How does an antibody grip a surface where acidic side chains sit right beside oily ones? Carboxylates are costly to take out of water unless they find polar partners, while leucine and methionine favor being covered. That was the problem posed by a largely helical site on a DUF982 domain-containing protein from Mesorhizobium.

The target had this sequence: MLRVPQSQFLGPEDLAICQRVFDQICADAMLDRDSTDSQALALTVLTFFQRGAVDHDELLAAVLSRLEEFTKPRGEN

The starting binder was this antibody Fv: VH: EVQLVESGGGLVQPGGSLRLSCAASGYTSSFDVIHWVRQAPGKGLEWIGGINISSGKTIFSPKFKGRFTISADTSKNTAYLQMNSLRAEDTAVYYCARGVAGRFFLYWGQGTLVTVSS VL: DIQMTQSPSSLSASVGDRVTITCRASSSSSYSNLHWYQQKPGKAPKLLIYSASILQSGVPSRFSGSRSGTDFTLTISSLQPEDFATYYCQQSDYYTQIYTFGQGTKVEIK

Predicted complex (target, then binder):
Amino acid sequence: MLRVPQSQFLGPEDLAICQRVFDQICADAMLDRDSTDSQALALTVLTFFQRGAVDHDELLAAVLSRLEEFTKPRGEN
Amino acid sequence: EVQLVESGGGLVQPGGSLRLSCAASGYTSSFDVIHWVRQAPGKGLEWIGGINISSGKTIFSPKFKGRFTISADTSKNTAYLQMNSLRAEDTAVYYCARGVAGRFFLYWGQGTLVTVSS
Amino acid sequence: DIQMTQSPSSLSASVGDRVTITCRASSSSSYSNLHWYQQKPGKAPKLLIYSASILQSGVPSRFSGSRSGTDFTLTISSLQPEDFATYYCQQSDYYTQIYTFGQGTKVEIK
Repeated sequence: MLRVPQSQFLGPEDLAICQRVFDQICADAMLDRDSTDSQALALTVLTFFQRGAVDHDELLAAVLSRLEEFTKPRGEN
Repeated sequence: EVQLVESGGGLVQPGGSLRLSCAASGYTSSFDVIHWVRQAPGKGLEWIGGINISSGKTIFSPKFKGRFTISADTSKNTAYLQMNSLRAEDTAVYYCARGVAGRFFLYWGQGTLVTVSS
Repeated sequence: DIQMTQSPSSLSASVGDRVTITCRASSSSSYSNLHWYQQKPGKAPKLLIYSASILQSGVPSRFSGSRSGTDFTLTISSLQPEDFATYYCQQSDYYTQIYTFGQGTKVEIK
């Protein structure tokens, strides 16, 4: 059984950074905030933050790079 | 492979209407937005608007809202640009482009020429 | 609306020259969402740099982007024959979702 990684303690400043990145991507991609896709995005943002992307621009770039992988042509690994 | 193909350009008289199509193929993401960008002969790039095909939500440049509308057919993975009340200044190459999460335009079509002339 | 002032509108340069192109944003609504494109005659634009400084995959390392306040710079460290093209910056406003291109910079062979 695959366990979800134990999240670090996140302070108010940490959550604000994650929230801003999430909101920015939702707006730009015109996602429905009640959708399964928005929930997956929120998890992705938190995951990259916990991996150490704690700067707003660094976190945004990391998440966008992950999303770009879903648009690359098949056979590019 | 991700590819975008525009179609529907041609010659139209002032006051006329035209519908452009942008067919997307290859892998697509529910986070991606299809944008329309035009370029008049010898001029720069001008953003028109965009649509998330999955959600159906649209955004528009204030300049084009009202005369142009954007729609999609999810079953065909195709976006449309409906242009009404066309004027000579609407003469341009019309591109569709695909953004990563709607932010920047990574994949572009070849463009389709629209000429508005009497 | 966000206005983009791109300069110069054109320049002439020789192979091997260092070329610098600047975009100035009219407001500070989003600093890291400025992007750079290259366009050759009769072709669609090609993304070079996104988020001010991140080089797109497959783009030569002689291209770089930087930012100082509301000023964004595209630099070509050593101009090559294939780099003669028109360059555009593009910014998106996070809150209004309005996307704006600069007017372009044509780089011509001297």

Every structure and every change in binding that follows was computed, not measured. I'll mark the antibody's residues HC or LC, for heavy or light chain, numbered sequentially along each; unmarked residues are the target's.

At the outset, HC Phe31 lay against the target's Leu31, Asp37, Leu41 and Leu67, and CDR-H2 gathered around Met30. CDR-H3 reached from Asp28 and Ala29 across to Leu64 and Glu68, while the light chain added hydrogen bonds to Asp57 and Glu68. Each round was built on, and compared with, the best design so far, which I'll call the reference.

The first round tried HC Leu106→Ile in CDR-H3, and predicted binding was essentially unchanged. Either isomer rested against Glu68, so this contact seemed indifferent to where the side chain branched. The starting design remained the reference.

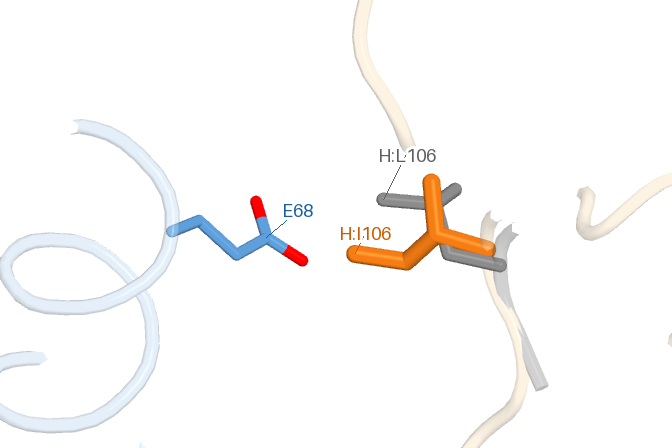
HC Leu106→Ile beside Glu68, with the old side chain gray, the new one orange and the target blue. Dashes in these pictures mark polar contacts in a single prediction; the discussion ignores those that don't recur across predictions.

Round two combined HC Ile59→Trp + LC Gln56→Pro + LC Tyr99→Val, in CDR-H2, L2 and L3, and was predicted to impair binding. The isoleucine had covered Met30, the glutamine had hydrogen-bonded to Glu68, and the tyrosine had grazed Asp28. Proline could not offer that hydrogen bond, but the variant could not be placed reliably on the target, so the cause stayed open.

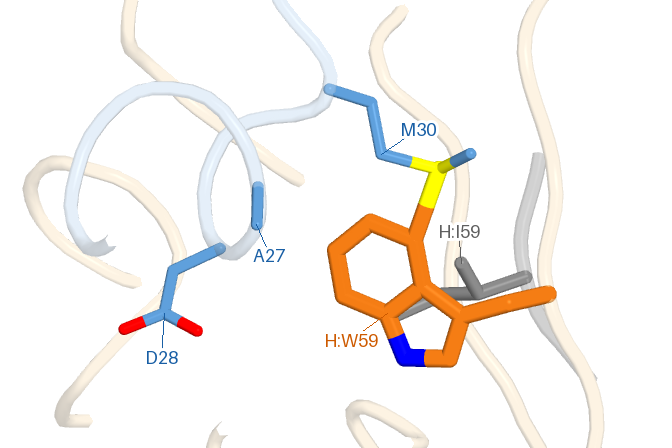
HC Ile59→Trp with the target's Ala27, Asp28 and Met30.

Next came HC Ala101→Phe in CDR-H3, which was predicted to impair binding. Alanine had made a backbone-to-backbone hydrogen bond with Ala29. Phenylalanine reached Ile25, Leu64 and Leu67 instead, and neighboring HC Val100 lost Leu67. The ring found hydrophobic company, but making room for it probably pulled the loop out of register.

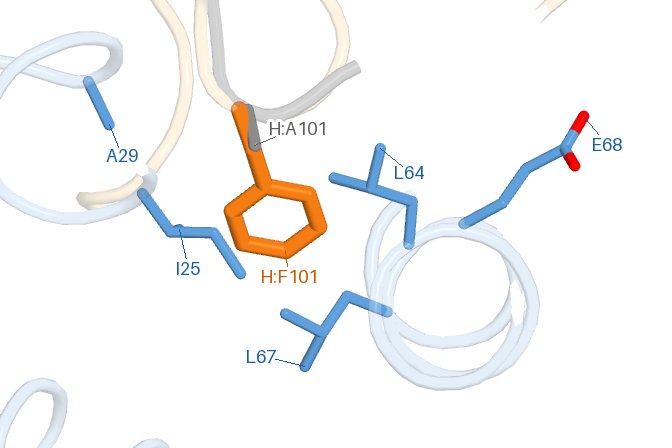
HC Ala101→Phe among the target's Ile25, Ala29, Leu64, Leu67 and Glu68.

In round four, HC Asp32→Pro + HC Gly102→Val + LC Tyr50→Leu was predicted to impair binding severely. The original residues, in CDR-H1, CDR-H3 and the light framework, had only brushed the target: aspartate at Thr71, glycine at Asp28 and Ala29, tyrosine at Glu68. Adding proline and removing glycine both restrict a backbone, so loop shape may have suffered, though there was no trustworthy complex to check.

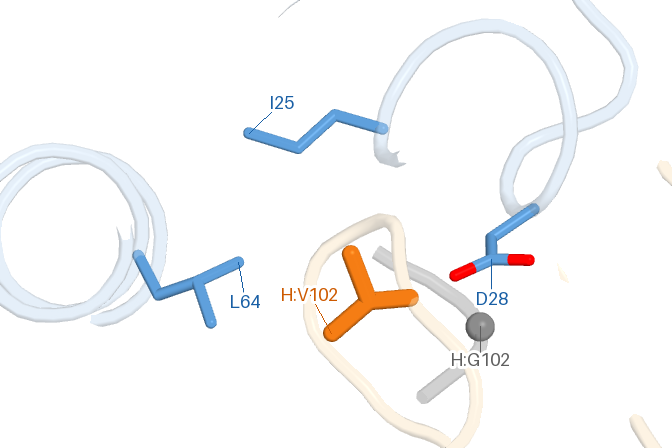
HC Gly102→Val near the target's Ile25, Asp28 and Leu64.

Round five paired HC Asn52→Phe + LC Gln97→Leu, in CDR-H2 and CDR-L3, and the prediction was greatly impaired binding. The asparagine had hydrogen-bonded to the Ala29 backbone while touching Met30, and the glutamine had leaned on Ala27. A phenyl ring cannot replace that bond, which offered a plausible explanation, but the new arrangement was uncertain and neither substitution was tested alone.

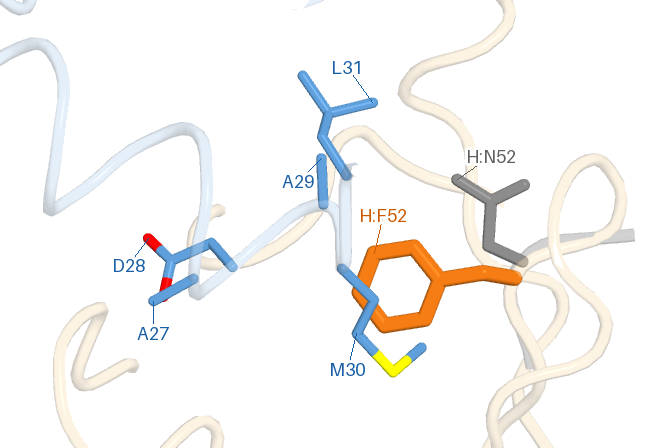
HC Asn52→Phe, overlaid on the earlier pose, with target residues Ala27 through Leu31.

With HC Tyr27→Phe + LC Ser32→Gly, in the first CDR of each chain, predicted binding stayed about level. The tyrosine had skimmed Phe70, Thr71 and Lys72, and the serine had hydrogen-bonded to Asp57. Neither replacement kept a lasting contact, suggesting that these interactions counted for little at this stage. The pair was not kept.

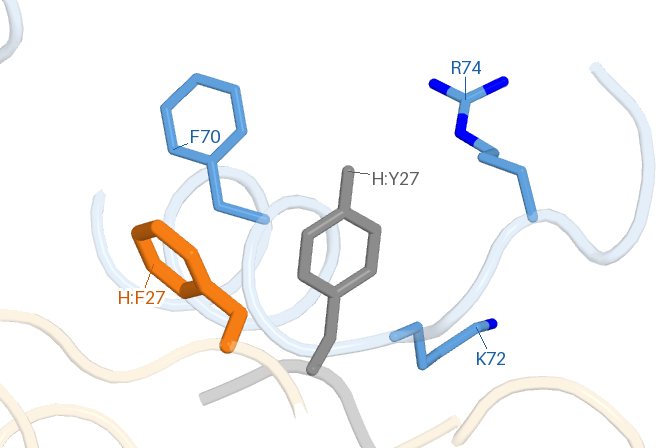
HC Tyr27→Phe with the target's Phe70, Lys72 and Arg74.

Round seven, HC Phe31→Trp + LC Tyr94→Ile, was predicted to impair binding. In CDR-H1, the phenylalanine had nestled among the target's leucines; in CDR-L3, the tyrosine had lain across Asp23 and Gln24. Perhaps the indole was too large, or isoleucine a poor stand-in for a flat, polar ring. The modelled complex was too doubtful to decide.

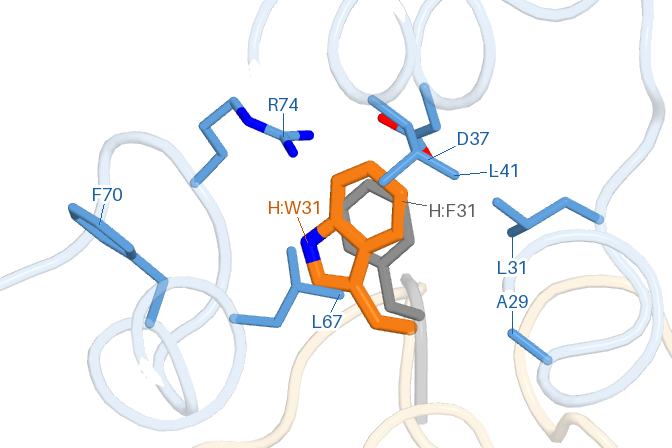
HC Phe31→Trp amid target residues including Leu31, Asp37, Leu41 and Leu67.

Round eight made two CDR-H3 substitutions, HC Val100→Pro + HC Arg103→Thr, and was predicted to improve binding. Proline kept valine's contacts with Leu64 and Glu68 but released Leu67. Threonine still sat against Asp28 and Leu64, without arginine's salt bridge to Asp28, and HC Phe104 now joined in on Leu64. Meanwhile, HC Asn52 and HC Ser55 let go of Met30, and LC Gln56 of Glu68. A stiffer, more compact loop may have outweighed those losses, although the credit belonged to the pair. This became the reference.

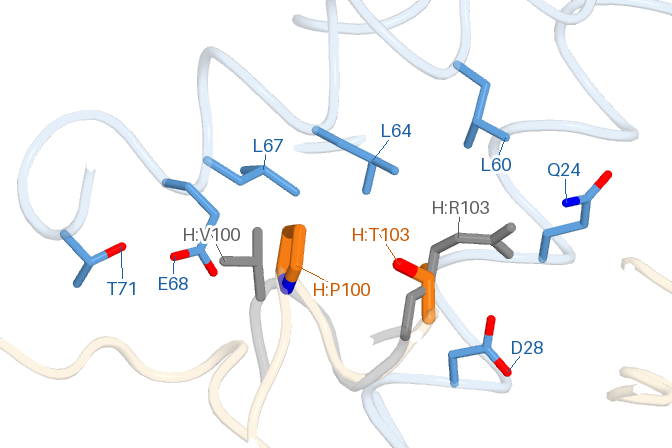
HC Val100→Pro + HC Arg103→Thr with target residues including Asp28, Leu64, Leu67 and Glu68.

On that background, HC Pro100→Tyr was predicted to impair binding sharply. Tyrosine held on to Glu68 but not Leu64, and HC Thr103 lost Leu64 too. Further away, HC Lys57 lost a salt bridge with Asp32, while HC Ser55 regained its bond to the Met30 backbone. The bulky ring seemed to have shifted how the antibody sat.

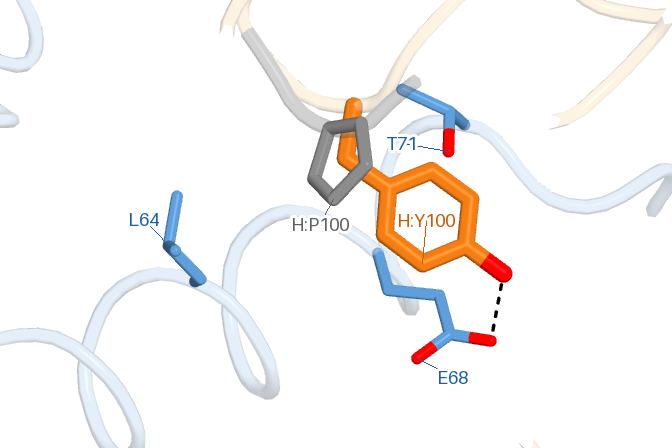
HC Pro100→Tyr beside the target's Leu64, Glu68 and Thr71.

Round ten tried HC Pro100→Phe, and this too was predicted to impair binding heavily. Yet phenylalanine touched Leu67 and Thr71 as well as Leu64 and Glu68, HC Arg98 gained a hydrogen bond to Thr71, and HC Asn52 returned to Met30. The contacts alone did not explain the result. Taken with tyrosine, it suggested that proline's compact shape or backbone constraint mattered more than extra contact.

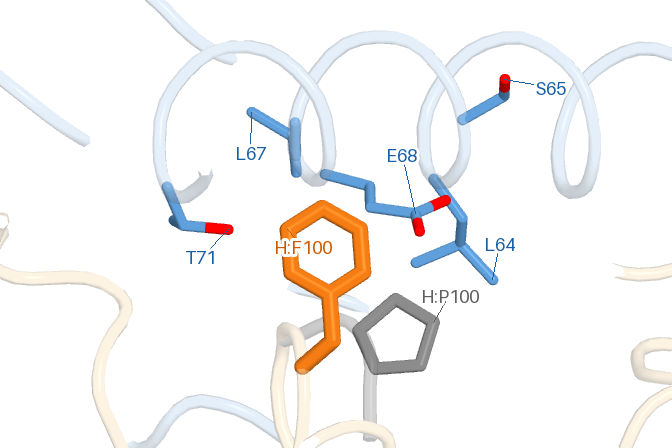
HC Pro100→Phe with the target's Leu64, Ser65, Leu67, Glu68 and Thr71.

In the same loop, HC Gly99→Pro + HC Pro100→Asp brought a large predicted impairment. The glycine had made no stable contact, whereas the original proline had covered Leu64 and Glu68. No dependable placement emerged, so I can only infer that moving the proline distorted the loop, or that aspartate sat badly beside a leucine and another acid. The round-eight design remained the reference.

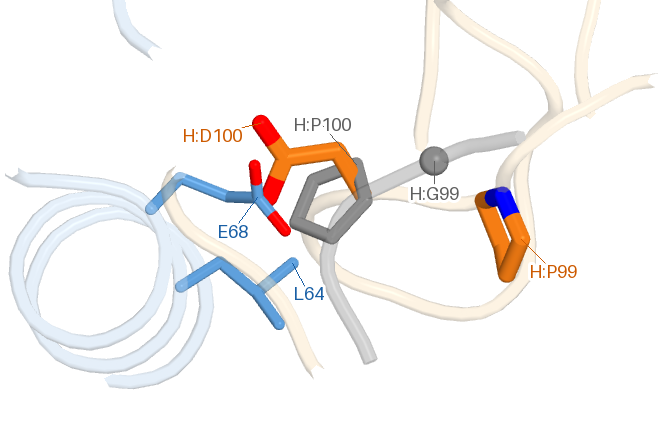
HC Gly99→Pro + HC Pro100→Asp, overlaid on the earlier pose, with the target's Leu64 and Glu68.

Round twelve turned to CDR-L1 with LC Asn33→Ser, which was predicted to improve binding greatly. Asparagine had only grazed Gln24, and serine merely grazed Gln24 and Leu60. The gains appeared nearby: LC Ser51 hydrogen-bonded to the Asp57 backbone and settled against Ala61, and framework residue LC Arg67 formed a salt bridge with Asp57. The shorter side chain probably let the light chain close onto that helix. It was carried forward.

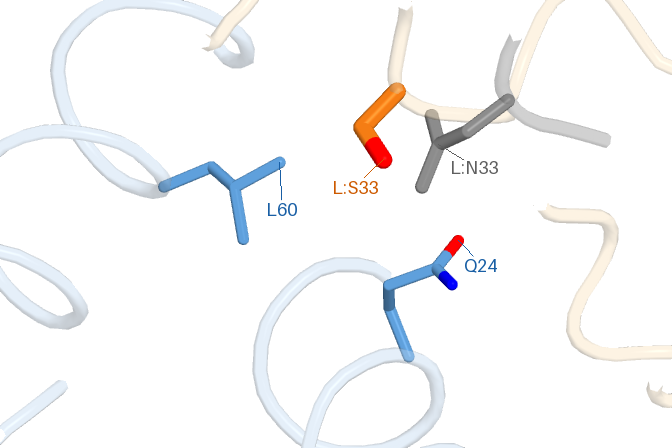
LC Asn33→Ser near the target's Gln24 and Leu60.

Then came HC Tyr107→Asn + LC Tyr31→Asp + LC Ser92→Asn, in CDR-H3, L1 and L3, together predicted to improve binding. HC Asn107 gave up the tyrosine's hydrogen bond to Glu68, and HC Arg98 gained a salt bridge there. LC Asp31 preserved the contact with Arg20, whose charge it complemented, and a backbone hydrogen bond to His56. Where serine had bonded to Gln24, LC Asn92 did so through its backbone and also bonded to Asp28.

LC Ser32 gained a bond to Gln24 as well, although HC Phe31 lost Leu41, and HC Thr103 and LC Tyr99 lost packing against Asp28. Better polar pairing may explain the net gain, but no single substitution could claim it. All three entered the reference.

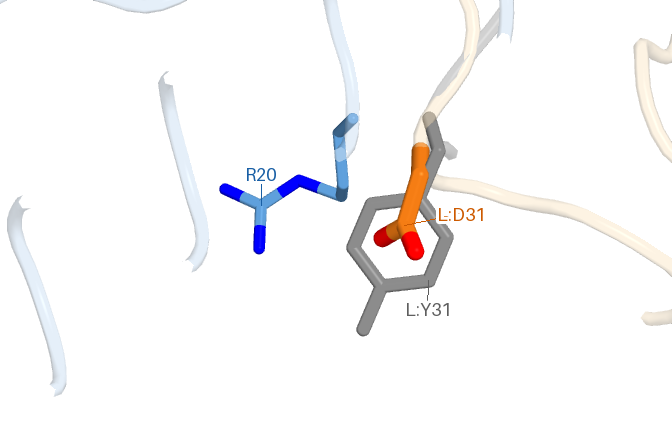
LC Tyr31→Asp beside the target's Arg20.

In round fourteen, HC Arg98→Gln + LC Ala52→Asn, in CDR-H3 and CDR-L2, was predicted to impair binding severely. Neutral glutamine abandoned the salt bridge with Glu68, and asparagine scarcely met Asp57, where alanine had fitted closely. HC Leu106 also left Glu68, and hydrogen bonds from HC Thr103 to Asp28 and LC Ser32 to Gln24 disappeared. The pair apparently loosened both chains' footing.

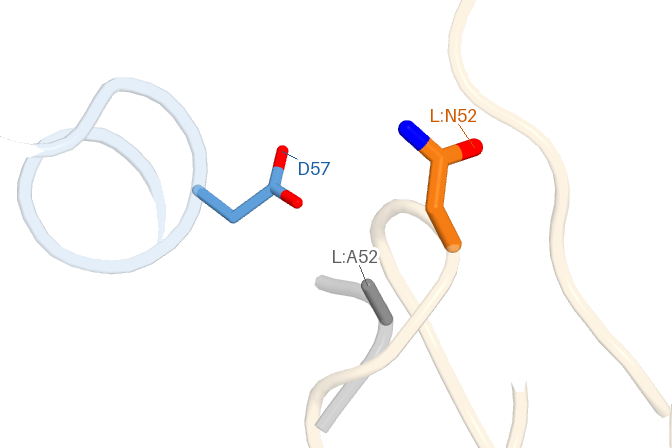
LC Ala52→Asn next to the target's Asp57.

Round fifteen combined HC Gly26→Thr + HC Asn52→Tyr + HC Lys57→Arg, across CDR-H1 and CDR-H2, and predicted binding was greatly impaired. The glycine had brushed Pro73, the asparagine had bonded to the Ala29 backbone, and the lysine had lain along Met30 while pairing with Asp32. The variant's position was unresolved. Both aromatic replacements of HC Asn52 had now fared badly, hinting at a need for the small amide, though each came with other substitutions.

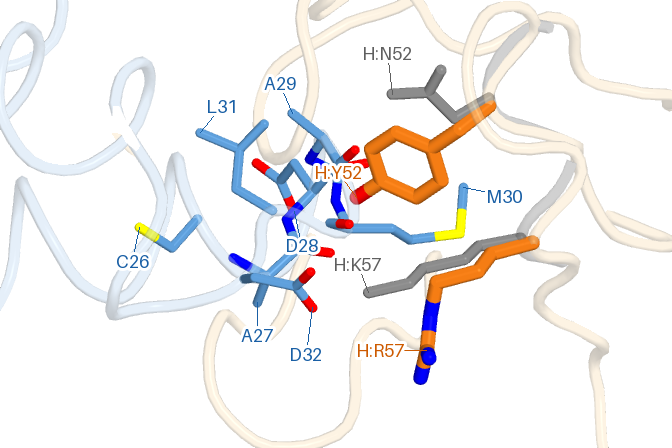
HC Asn52→Tyr + HC Lys57→Arg, overlaid on the earlier pose, with target residues Cys26 through Asp32.

The best design overall was therefore that of round thirteen, carrying HC Val100→Pro + HC Arg103→Thr + HC Tyr107→Asn + LC Tyr31→Asp + LC Asn33→Ser + LC Ser92→Asn. Its interface was modelled with confidence, and it was predicted to bind far better than the start.

Here is its sequence: VH: EVQLVESGGGLVQPGGSLRLSCAASGYTSSFDVIHWVRQAPGKGLEWIGGINISSGKTIFSPKFKGRFTISADTSKNTAYLQMNSLRAEDTAVYYCARGPAGTFFLNWGQGTLVTVSS VL: DIQMTQSPSSLSASVGDRVTITCRASSSSSDSSLHWYQQKPGKAPKLLIYSASILQSGVPSRFSGSRSGTDFTLTISSLQPEDFATYYCQQNDYYTQIYTFGQGTKVEIK

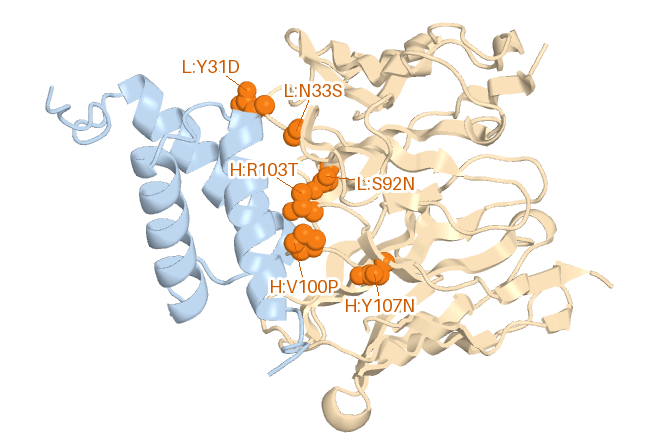
The final complex, with the target pale blue, the binder pale orange and side chains that differ from the start as orange spheres.

So what did this target want? On its hydrophobic patches, the predictions favored close-fitting cover: HC Phe31 against Leu31 and Leu67, HC Val33 and HC Ile59 on Met30, and HC Pro100, HC Thr103 and HC Phe104 around Leu64. They favored small residues where close approach seemed to matter, notably HC Ala101 at the Ala29 backbone and LC Ser33, which in the final model hydrogen-bonded to Asp57.

For the acids, they favored well-placed partners: HC Arg98 for Glu68, HC Lys57 for Asp32 and LC Arg67 for Asp57, with neutral donors, HC Thr103, LC Asn92 and LC Tyr99, sufficing for Asp28. They argued against aromatic rings at HC positions 100 and 101 and, less certainly, against replacing HC Asn52 with a ring or removing the charge of HC Arg98. In these models, a compact side chain that let its neighbors settle was often worth more than a large one with extra contacts of its own.